# Shaping a helical minibinder against an ADP-ribosylation factor

A tryptophan on a β-strand is the landmark of this site on an ADP-ribosylation factor from Anura, the frogs and toads. Around its broad ring lie other aromatic and aliphatic side chains, with charged residues farther out.

Target sequence: MGTLVSRVQGLCGRSHPRKASIVIIGPHGSGKTTLLYRLKLNKAVETIPTPTYIVETLIFEDIILLVWDVSLGAMGGPLKKHFLEGRQGFLYVVDSTDSETFSDARDELFYNINLDLPFIVLANKQDLDGACSPSELVDHLKLDTLRARKWDVCGCSGITGEGVHEALEKLCKMIAEAEKQ

Starting binder, 66 residues: NLEAEILADAIEEAREMFEDAARYLRDEYESGEISYEEYRDEYEFARRMFGRTRAHLSRRLALALQ

Backbone model:
């Protein structure tokens, strides 16, 4: 009883709600804002490209999430590094059909982002012909060379909603595991 | 009102994020890692970003309290 009650209280936010700040990032046109509102509203929404940033609050499985949809290109290097290091995890969104963005995405993940945080690469737009698979994206981004155990890749579609909830669930589990250390 | 509590927490978090960013940028400038121009430009960006975020959340908080 005490162990179960303690877990429920910690997860359900009764006395001390769990909070996490995460960011959704990725190349322009990858579908970041569509995914944000799929998570927030559980439906597809027509969106306009975000010039710099949007912030949303949402409740996911008894966790209060502050979710930043950010264009990292708008932030200078020092601020970008600091901003990301202060998050608990991130979703990196890639258009699975646009292989021309894979090289820049890899460079951003390797050299511009602190990879000590849990993160999920979202292989977005799986509903479209020509989408590379999540496993192919691992190879394109060289994720298996990171030596970090805090990453994964999930296929998804912001348009159909497939995979989006499951990816966030996995990220939240990874964040919780990191906090136990 | 749960929505209002969540928004108030987010407003405070955005304030803390700006204070942390300002402190970080000052330390980078003082250590010689960035120039004064970089410090100034990054500081102004952070001030505008977090300030507009807090303003946005405050408007939503006011609506949630109606």
């Amino acid at each position: 009883m005490g162990t179960l009650v303690s877990r429920v209280q910690g997860l359900c936010g009764r006395s001390h709600p769990r909070k996490a700040s995460i960011v959704i990032i990725g190349p322009h046109g990858s579908g970041k804002t569509t995914l944000l509102y799929r998570l927030k509203l559980n439906k597809a929404v027509e969106t306009i490209p975000t010039p710099t940033y949007i912030v949303e609050t949402l409740i996911f499985e008894d966790i209060i999430l502050l979710v930043w949809d950010v264009s990292l290109g708008a932030m200078g290097g020092p601020l970008k590094k600091h901003f990301l290091e202060g998050r608990q995890g991130f979703l990196y969104v890639v258009d699975s059909t646009d292989s021309e963005t894979f090289s820049d995405a890899r460079d951003e993940l390797f050299y511009n982002i602190n990879l000590d945080l849990p993160f999920i690469v979202l292989a977005n737009k799986q509903d479209l012909d020509g989408a590379c698979s999540p496993s192919e994206l691992v190879d394109h981004l060289k994720l298996d060379t990171l030596r970090a155990r805090k990453w994964d890749v999930c296929g998804c579609s912001g348009i159909t909603g497939e995979g989006v909830h499951e990816a966030l669930e996995k990220l939240c589990k990874m964040i919780a595991e990191a906090e136990k250390q | 009102n749960l929505e209002a509590e969540i928004l108030a927490d987010a407003i405070e978090e955005a304030r803390e994020m700006f204070e942390d960013a300002a402190r970080y940028l000052r330390d980078e400038y003082e250590s010689g890692e960035i120039s004064y121009e970089e410090y100034r430009d990054e500081y102004e960006f952070a001030r505008r970003m977090f300030g507009r975020t807090r303003a946005h959340l405050s408007r939503r908080l006011a609506l949630a309290l109606q």

All structures and outcomes below were computed, and none was confirmed by experiment.

The binder initially laid two helices across the site. Its first helix ran from target Ile59 past Trp68 to His82, and its second returned from target Gly76 past Trp68 to Glu56. Each variant was made from, and compared with, the best design so far, called the incumbent. Substitutions always refer to the binder.

## 1. Glu13Asp + Glu42Asn

Glu13, in the first helix, rested on target Leu66, while Glu42, in the second, hydrogen-bonded to the backbone of target Gly76. Predicted affinity increased, and this variant became the incumbent.

Asp13 formed a salt bridge with target Lys19. Asn42 nestled against target Gly76, Pro78 and Leu79 and hydrogen-bonded to the Leu79 backbone. Both shorter side chains seemed to find well-placed polar partners, though their contributions could not be separated.

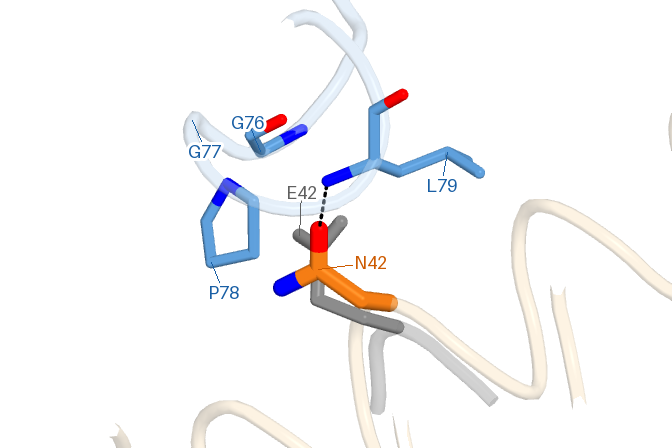
Glu42Asn beside target Gly76, Pro78 and Leu79, with the old side chain gray, the new one orange and target residues blue. Here and below, any dashes link polar atoms that lie close in one sampled model; the discussion ignores those that don't recur across predictions.

## 2. Asp13Trp + Tyr24Met + Met49Ile

Asp13 paired with target Lys19, Tyr24 lay on target Pro78 and His82, and Met49 reached from the second helix to target Tyr53, Met75 and Phe83. The variant came out far behind in the prediction.

Trp13 spread over target Lys19, Ala20, Ser21 and Leu66 but offered no charge. Met24 kept only target His82, and Ile49 only target Tyr53. Losing a salt bridge together with hydrophobic packing was the likely cost.

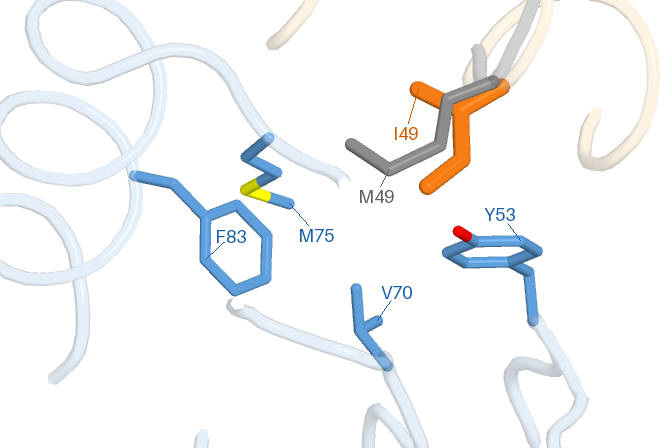
Met49Ile with target Tyr53, Met75 and Phe83.

## 3. Ala21Tyr + Asn42Gln

Ala21, in the first helix, only grazed target Leu79 and His82, whereas Asn42 held the Leu79 backbone. Together the substitutions were predicted to be very harmful.

Tyr21 packed against target Leu79 and His82, but Gln42 made no lasting contact, and binder Asp13 switched from target Lys19 to Arg87. An extra methylene may have misplaced the amide, or the new ring may have propped the binder away.

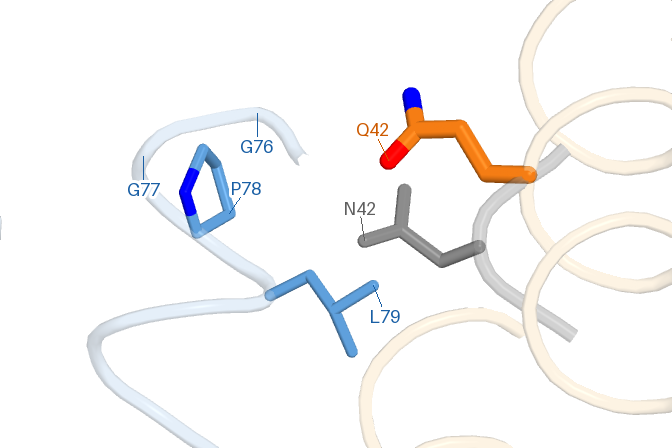
Asn42Gln near target Gly76, Pro78 and Leu79.

## 4. Asn42Trp

Asn42, tucked against target Gly76, Pro78 and Leu79, was now replaced alone. Predicted affinity decreased sharply.

Trp42 still touched target Gly76 and Pro78 but lost both the packing and the hydrogen bond with Leu79, and binder Ile34 left Pro78. This stretch of exposed target backbone apparently suited a compact polar group better than a bulky ring.

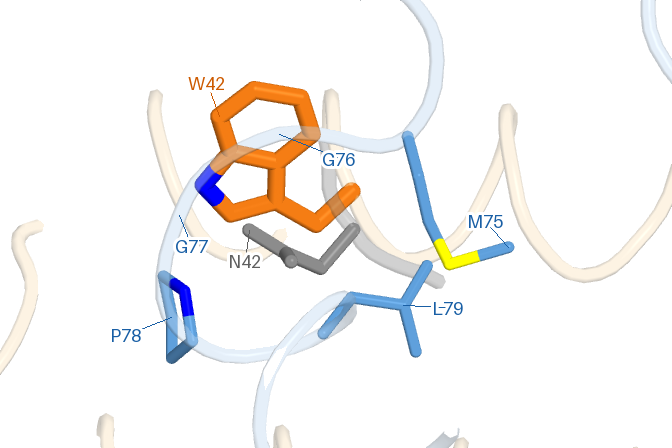
Asn42Trp alongside target residues Met75 through Leu79.

## 5. Ile6Ala

Early in the first helix, Ile6 sat against target Leu4, Thr57 and Ile59. Trimming it was expected to hurt.

Ala6 touched only target Ile64, and binder Asp9 lost its salt bridge to target Lys19. A methyl group was probably too small to cover this largely nonpolar patch.

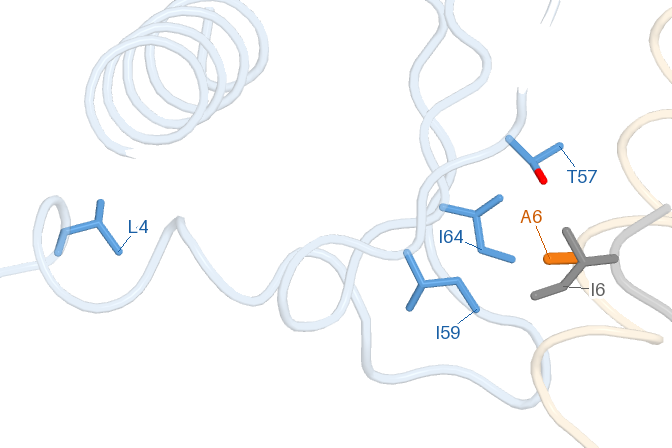
Ile6Ala among target Leu4, Thr57, Ile59 and Ile64.

## 6. Ala14Val

Ala14, in the first helix, had no consistent partner on the target. Valine came out ahead in the prediction and was carried forward.

Val14 reached target Trp68, the only change in contacts. Its two added methyl groups presumably buried more of the indole, enough to outweigh valine's weaker preference for helices.

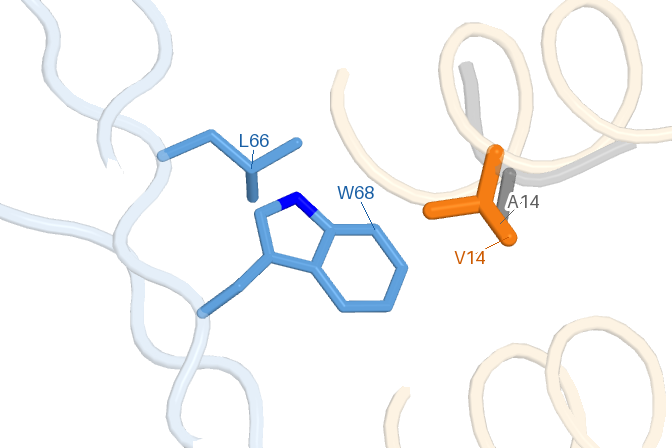
Ala14Val next to target Leu66 and Trp68.

## 7. Glu5Lys

Glu5, near the binder's amino terminus, formed a salt bridge with target Arg7. Reversing the charge was predicted to be harmless, though no gain, so the incumbent stayed.

Lys5 found no stable partner, and binder Ile6 picked up target Ile64. The lost bridge was probably worth little, as is common for ion pairs exposed to water.

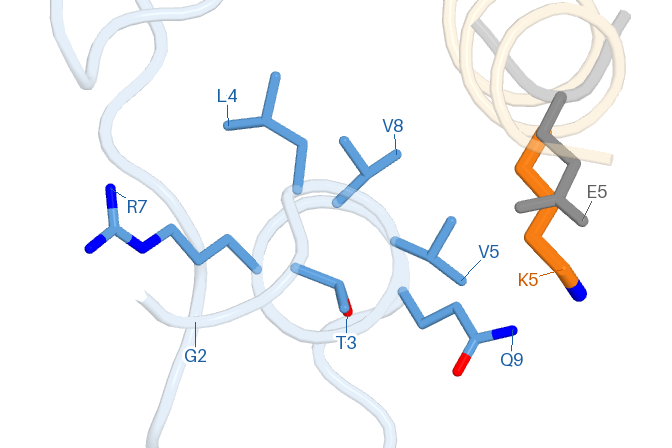
Glu5Lys by the target's amino-terminal segment, including Leu4 and Arg7.

## 8. Ala46Ile + Met49Val + His56Ile

Along the second helix, Ala46 touched target Leu79, Met49 spanned target Tyr53, Met75 and Phe83, and His56 brushed target Val55. A large decrease in predicted affinity followed.

The binder shifted on the target. Ile46 stayed on target Leu79, and Ile56 skimmed target Tyr53. Val49 kept Tyr53, adding a backbone hydrogen bond, but lost Met75 and Phe83. Three β-branched side chains may have fitted poorly, with valine also lacking methionine's reach.

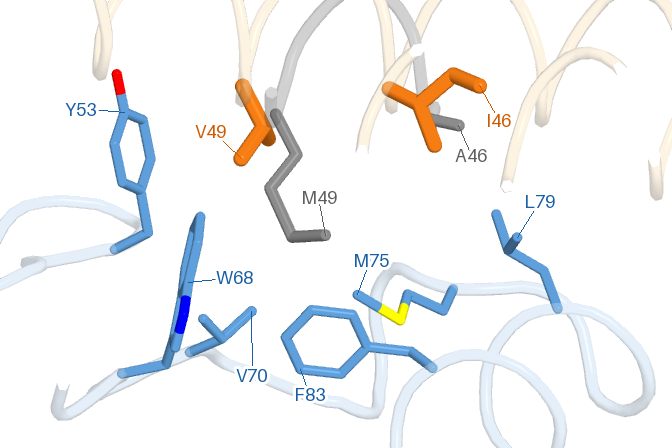
Met49Val and Ala46Ile with target Tyr53, Met75, Leu79 and Phe83.

## 9. Asn1Asp + Arg48Val + Thr53Asn

Asn1 and Arg48 made only glancing contact with target Arg7 and Tyr53, respectively, while binder Thr53 lay on target Val55 and Trp68. The variant finished level in the prediction and was not kept.

Asp1 and Val48 remained marginal. Asn53 added target Ile54 and a hydrogen bond to the Val55 backbone, as did binder His56. These bonds may merely have repaid the cost of displacing water.

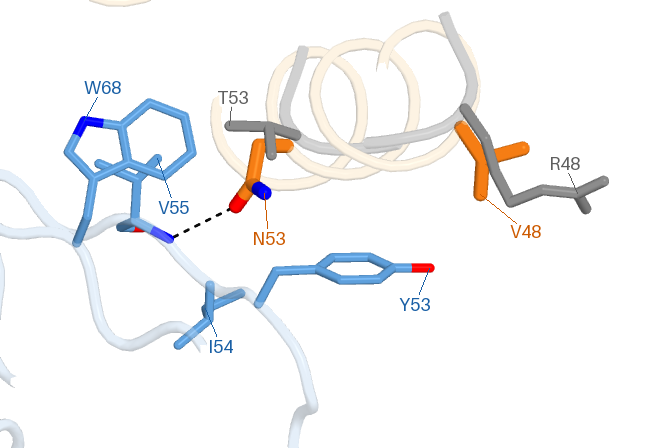
Thr53Asn and Arg48Val facing target Tyr53, Ile54, Val55 and Trp68.

## 10. Arg60Lys

Late in the second helix, Arg60 paired with target Glu56 while sitting near the like charge of target Lys40. Predicted affinity was essentially unchanged, and arginine stayed.

Lys60 reproduced both the attraction and the repulsion, which plausibly made the two cations interchangeable.

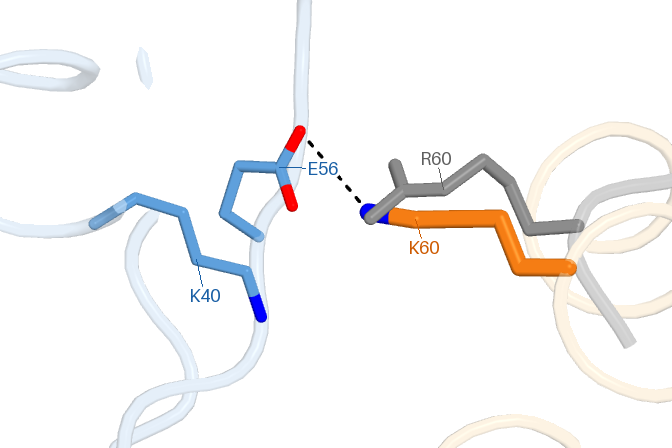
Arg60Lys near target Lys40 and Glu56.

## 11. Leu2Arg

Leu2, at the start of the first helix, leaned on target Arg7. The substitution was expected neither to help nor to hurt, and the incumbent stood.

Arg2 settled on target Ile59, and binder Glu5 lost its bridge to target Arg7. This end of the binder seemed able to trade contacts cheaply.

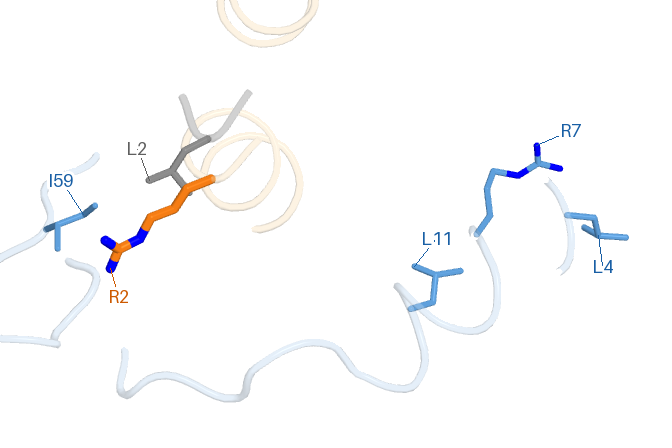
Leu2Arg with target Leu4, Arg7 and Ile59.

## 12. Glu5Val + Ile6Val + Ala21Leu

Glu5 paired with target Arg7, Ile6 covered target Thr57 and Ile59, and Ala21 scarcely reached target Leu79 and His82. This combination came out behind in the prediction.

Val5 met target Val8, Val6 added target Ile64, and Leu21 packed against target Leu79, His82 and Phe83. Binder Asp9 and Leu25 lost target Leu4 and Pro78, respectively. With so much gained, the contacts did not clearly explain the result, though crowding at position 21 would also fit variant 3.

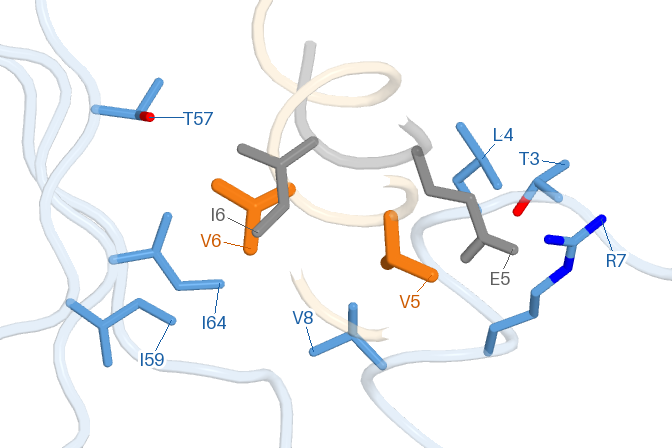
Ile6Val and Glu5Val beside target Arg7, Val8, Thr57, Ile59 and Ile64.

## 13. Met17Glu + Phe45Tyr + Thr53Gly

Met17, in the first helix, contacted target Trp68 and Phe83. In the second, Phe45 lay among target Tyr53, Ala74, Met75 and Leu79, and Thr53 met target Val55 and Trp68. The trio was predicted to be helpful and entered the incumbent.

Glu17 formed a salt bridge with target Arg87, Tyr45 kept the old ring's partners, and Gly53 hardly reached target Val55. Binder His56 gained a hydrogen bond to target Glu56. The new polar pairings may have outweighed the lost packing, but no single substitution could be credited.

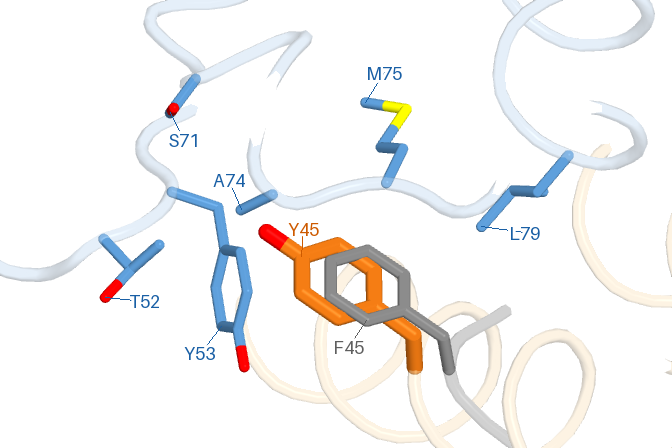
Phe45Tyr among target Tyr53, Ala74, Met75 and Leu79.

## 14. Leu2Glu + Arg60Thr

Leu2 now only brushed target Leu4, Arg7 and Ile59, while Arg60 lay against target Lys40 and bridged to Glu56. Predicted affinity held steady, and neither substitution was adopted.

Both new side chains lacked lasting target contact. Removing the charge at position 60 erased an attraction and a repulsion, which may have roughly cancelled.

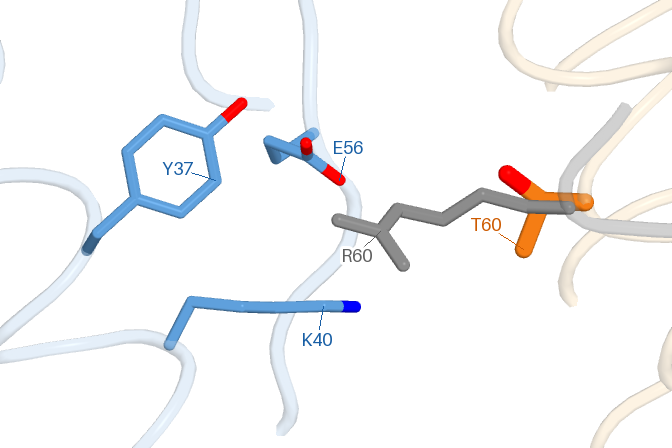
Arg60Thr with target Tyr37, Lys40 and Glu56.

## 15. Ile34Tyr + Leu57Tyr

Ile34, in the loop joining the helices, lightly touched target Pro78, and Leu57, in the second helix, rested on target Val55. The two tyrosines were predicted to be harmful.

Tyr34 packed against target Pro78, and Tyr57 kept Val55 while hydrogen-bonding to target Thr57. However, binder His56 and Arg60 lost their packing against target Glu56. A larger ring may have unsettled these neighbours, although the cause remained unclear.

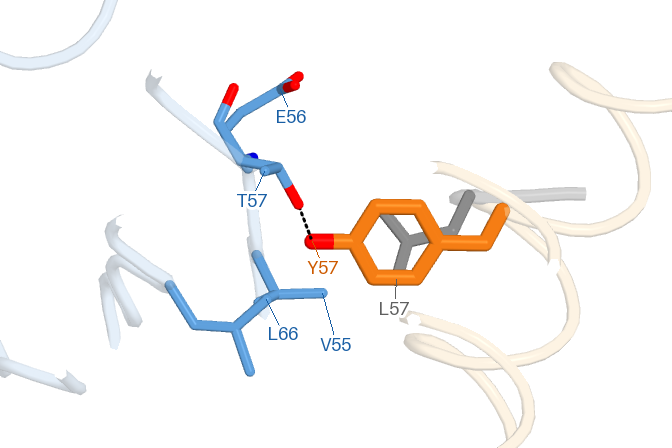
Leu57Tyr by target Val55, Glu56 and Thr57.

## 16. Leu2Phe + Asp20Ser

In the first helix, Leu2 hovered near target Leu4, Arg7 and Ile59, and Asp20 near target His82. The prediction showed no real difference, so the incumbent remained.

Phe2 lay on target Ile59, while Ser20 and the backbone of binder Ala21 hydrogen-bonded to target His82. These additions were perhaps too exposed to matter.

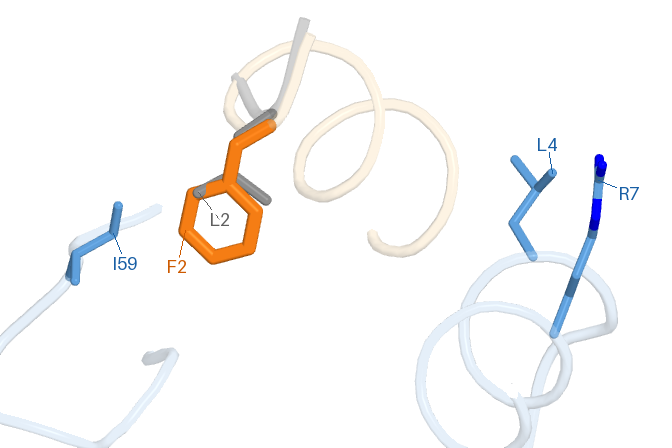
Leu2Phe near target Leu4, Arg7 and Ile59.

## 17. Glu5Tyr + Leu7Ser + Met49Trp

Glu5 bridged to target Arg7, Leu7 grazed target Thr57, and Met49 occupied the space between target Tyr53, Met75 and Phe83. These substitutions were expected to hurt badly.

Tyr5 moved to target Leu4, and Ser7 had no regular partner. Trp49 kept methionine's contacts, adding target Trp68, Val70 and a backbone hydrogen bond to Tyr53, but binder Tyr45 lost Tyr53. The indole may have overfilled the pocket, though the other substitutions could have shared the blame.

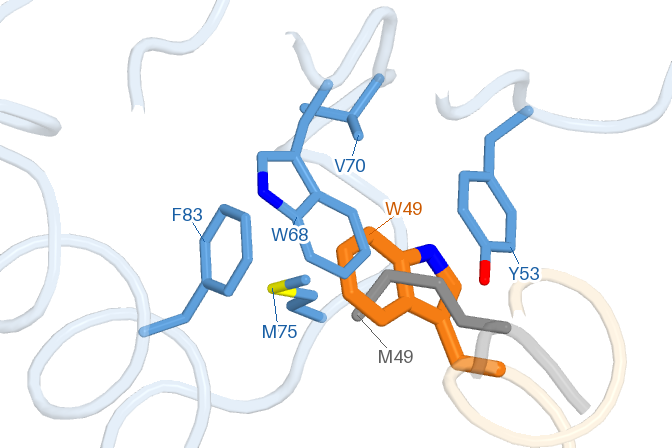
Met49Trp among target Tyr53, Trp68, Val70, Met75 and Phe83.

## 18. Tyr24Val

Late in the first helix, Tyr24 covered target Pro78 and His82. Valine was predicted to be harmless but no better, and was not retained.

Val24 only skimmed target His82, but binder Ala21 engaged that histidine and binder Arg48 met target Tyr53. These adjustments may have compensated for the missing ring.

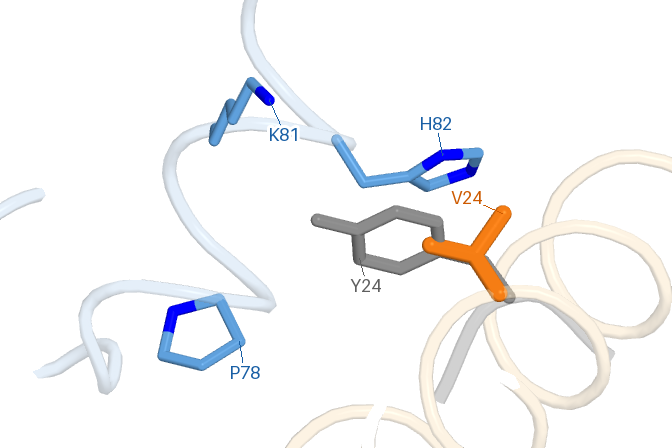
Tyr24Val beside target Pro78, Lys81 and His82.

## The best design and what the target favors

Variant 13 was the best overall. It carried Glu13Asp + Ala14Val + Met17Glu + Glu42Asn + Phe45Tyr + Thr53Gly and came out far ahead of the start in the prediction, with a confidently modelled interface.

Final sequence: NLEAEILADAIEDVREEFEDAARYLRDEYESGEISYEEYRDNYEYARRMFGRGRAHLSRRLALALQ

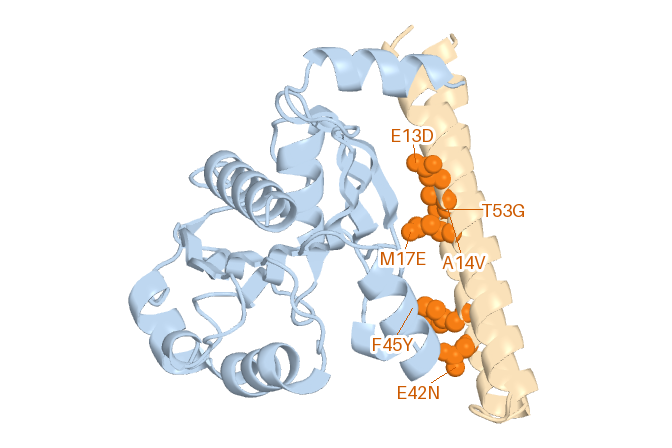
The whole final complex, with the target pale blue, the binder pale orange and side chains that differ from the start as orange spheres.

The predictions favored closely fitted hydrophobic contacts: binder Val14 and Phe50 on target Trp68, binder Ile6 on target Thr57 and Ile59, and an aromatic ring at binder position 45 beside a flexible Met49, both against target Tyr53 and Met75. Of these, Val14 and Ile6 were supported by single substitutions.

Among polar contacts, they favored a compact asparagine at binder position 42 for the backbone of target Leu79. Acidic residues at binder positions 13 and 17, facing target Lys19 and Arg87, also belonged to the best design, although each arrived with other changes. Binder positions 2, 5, 24 and 60 each tolerated a lone substitution.

The predictions disfavored a bulky ring at binder position 42 and alanine at 6. On the weaker evidence of combined substitutions, they also argued against β-branched residues or tryptophan at 49, large side chains at 21, and paired tyrosines at 34 and 57, even where these added contacts.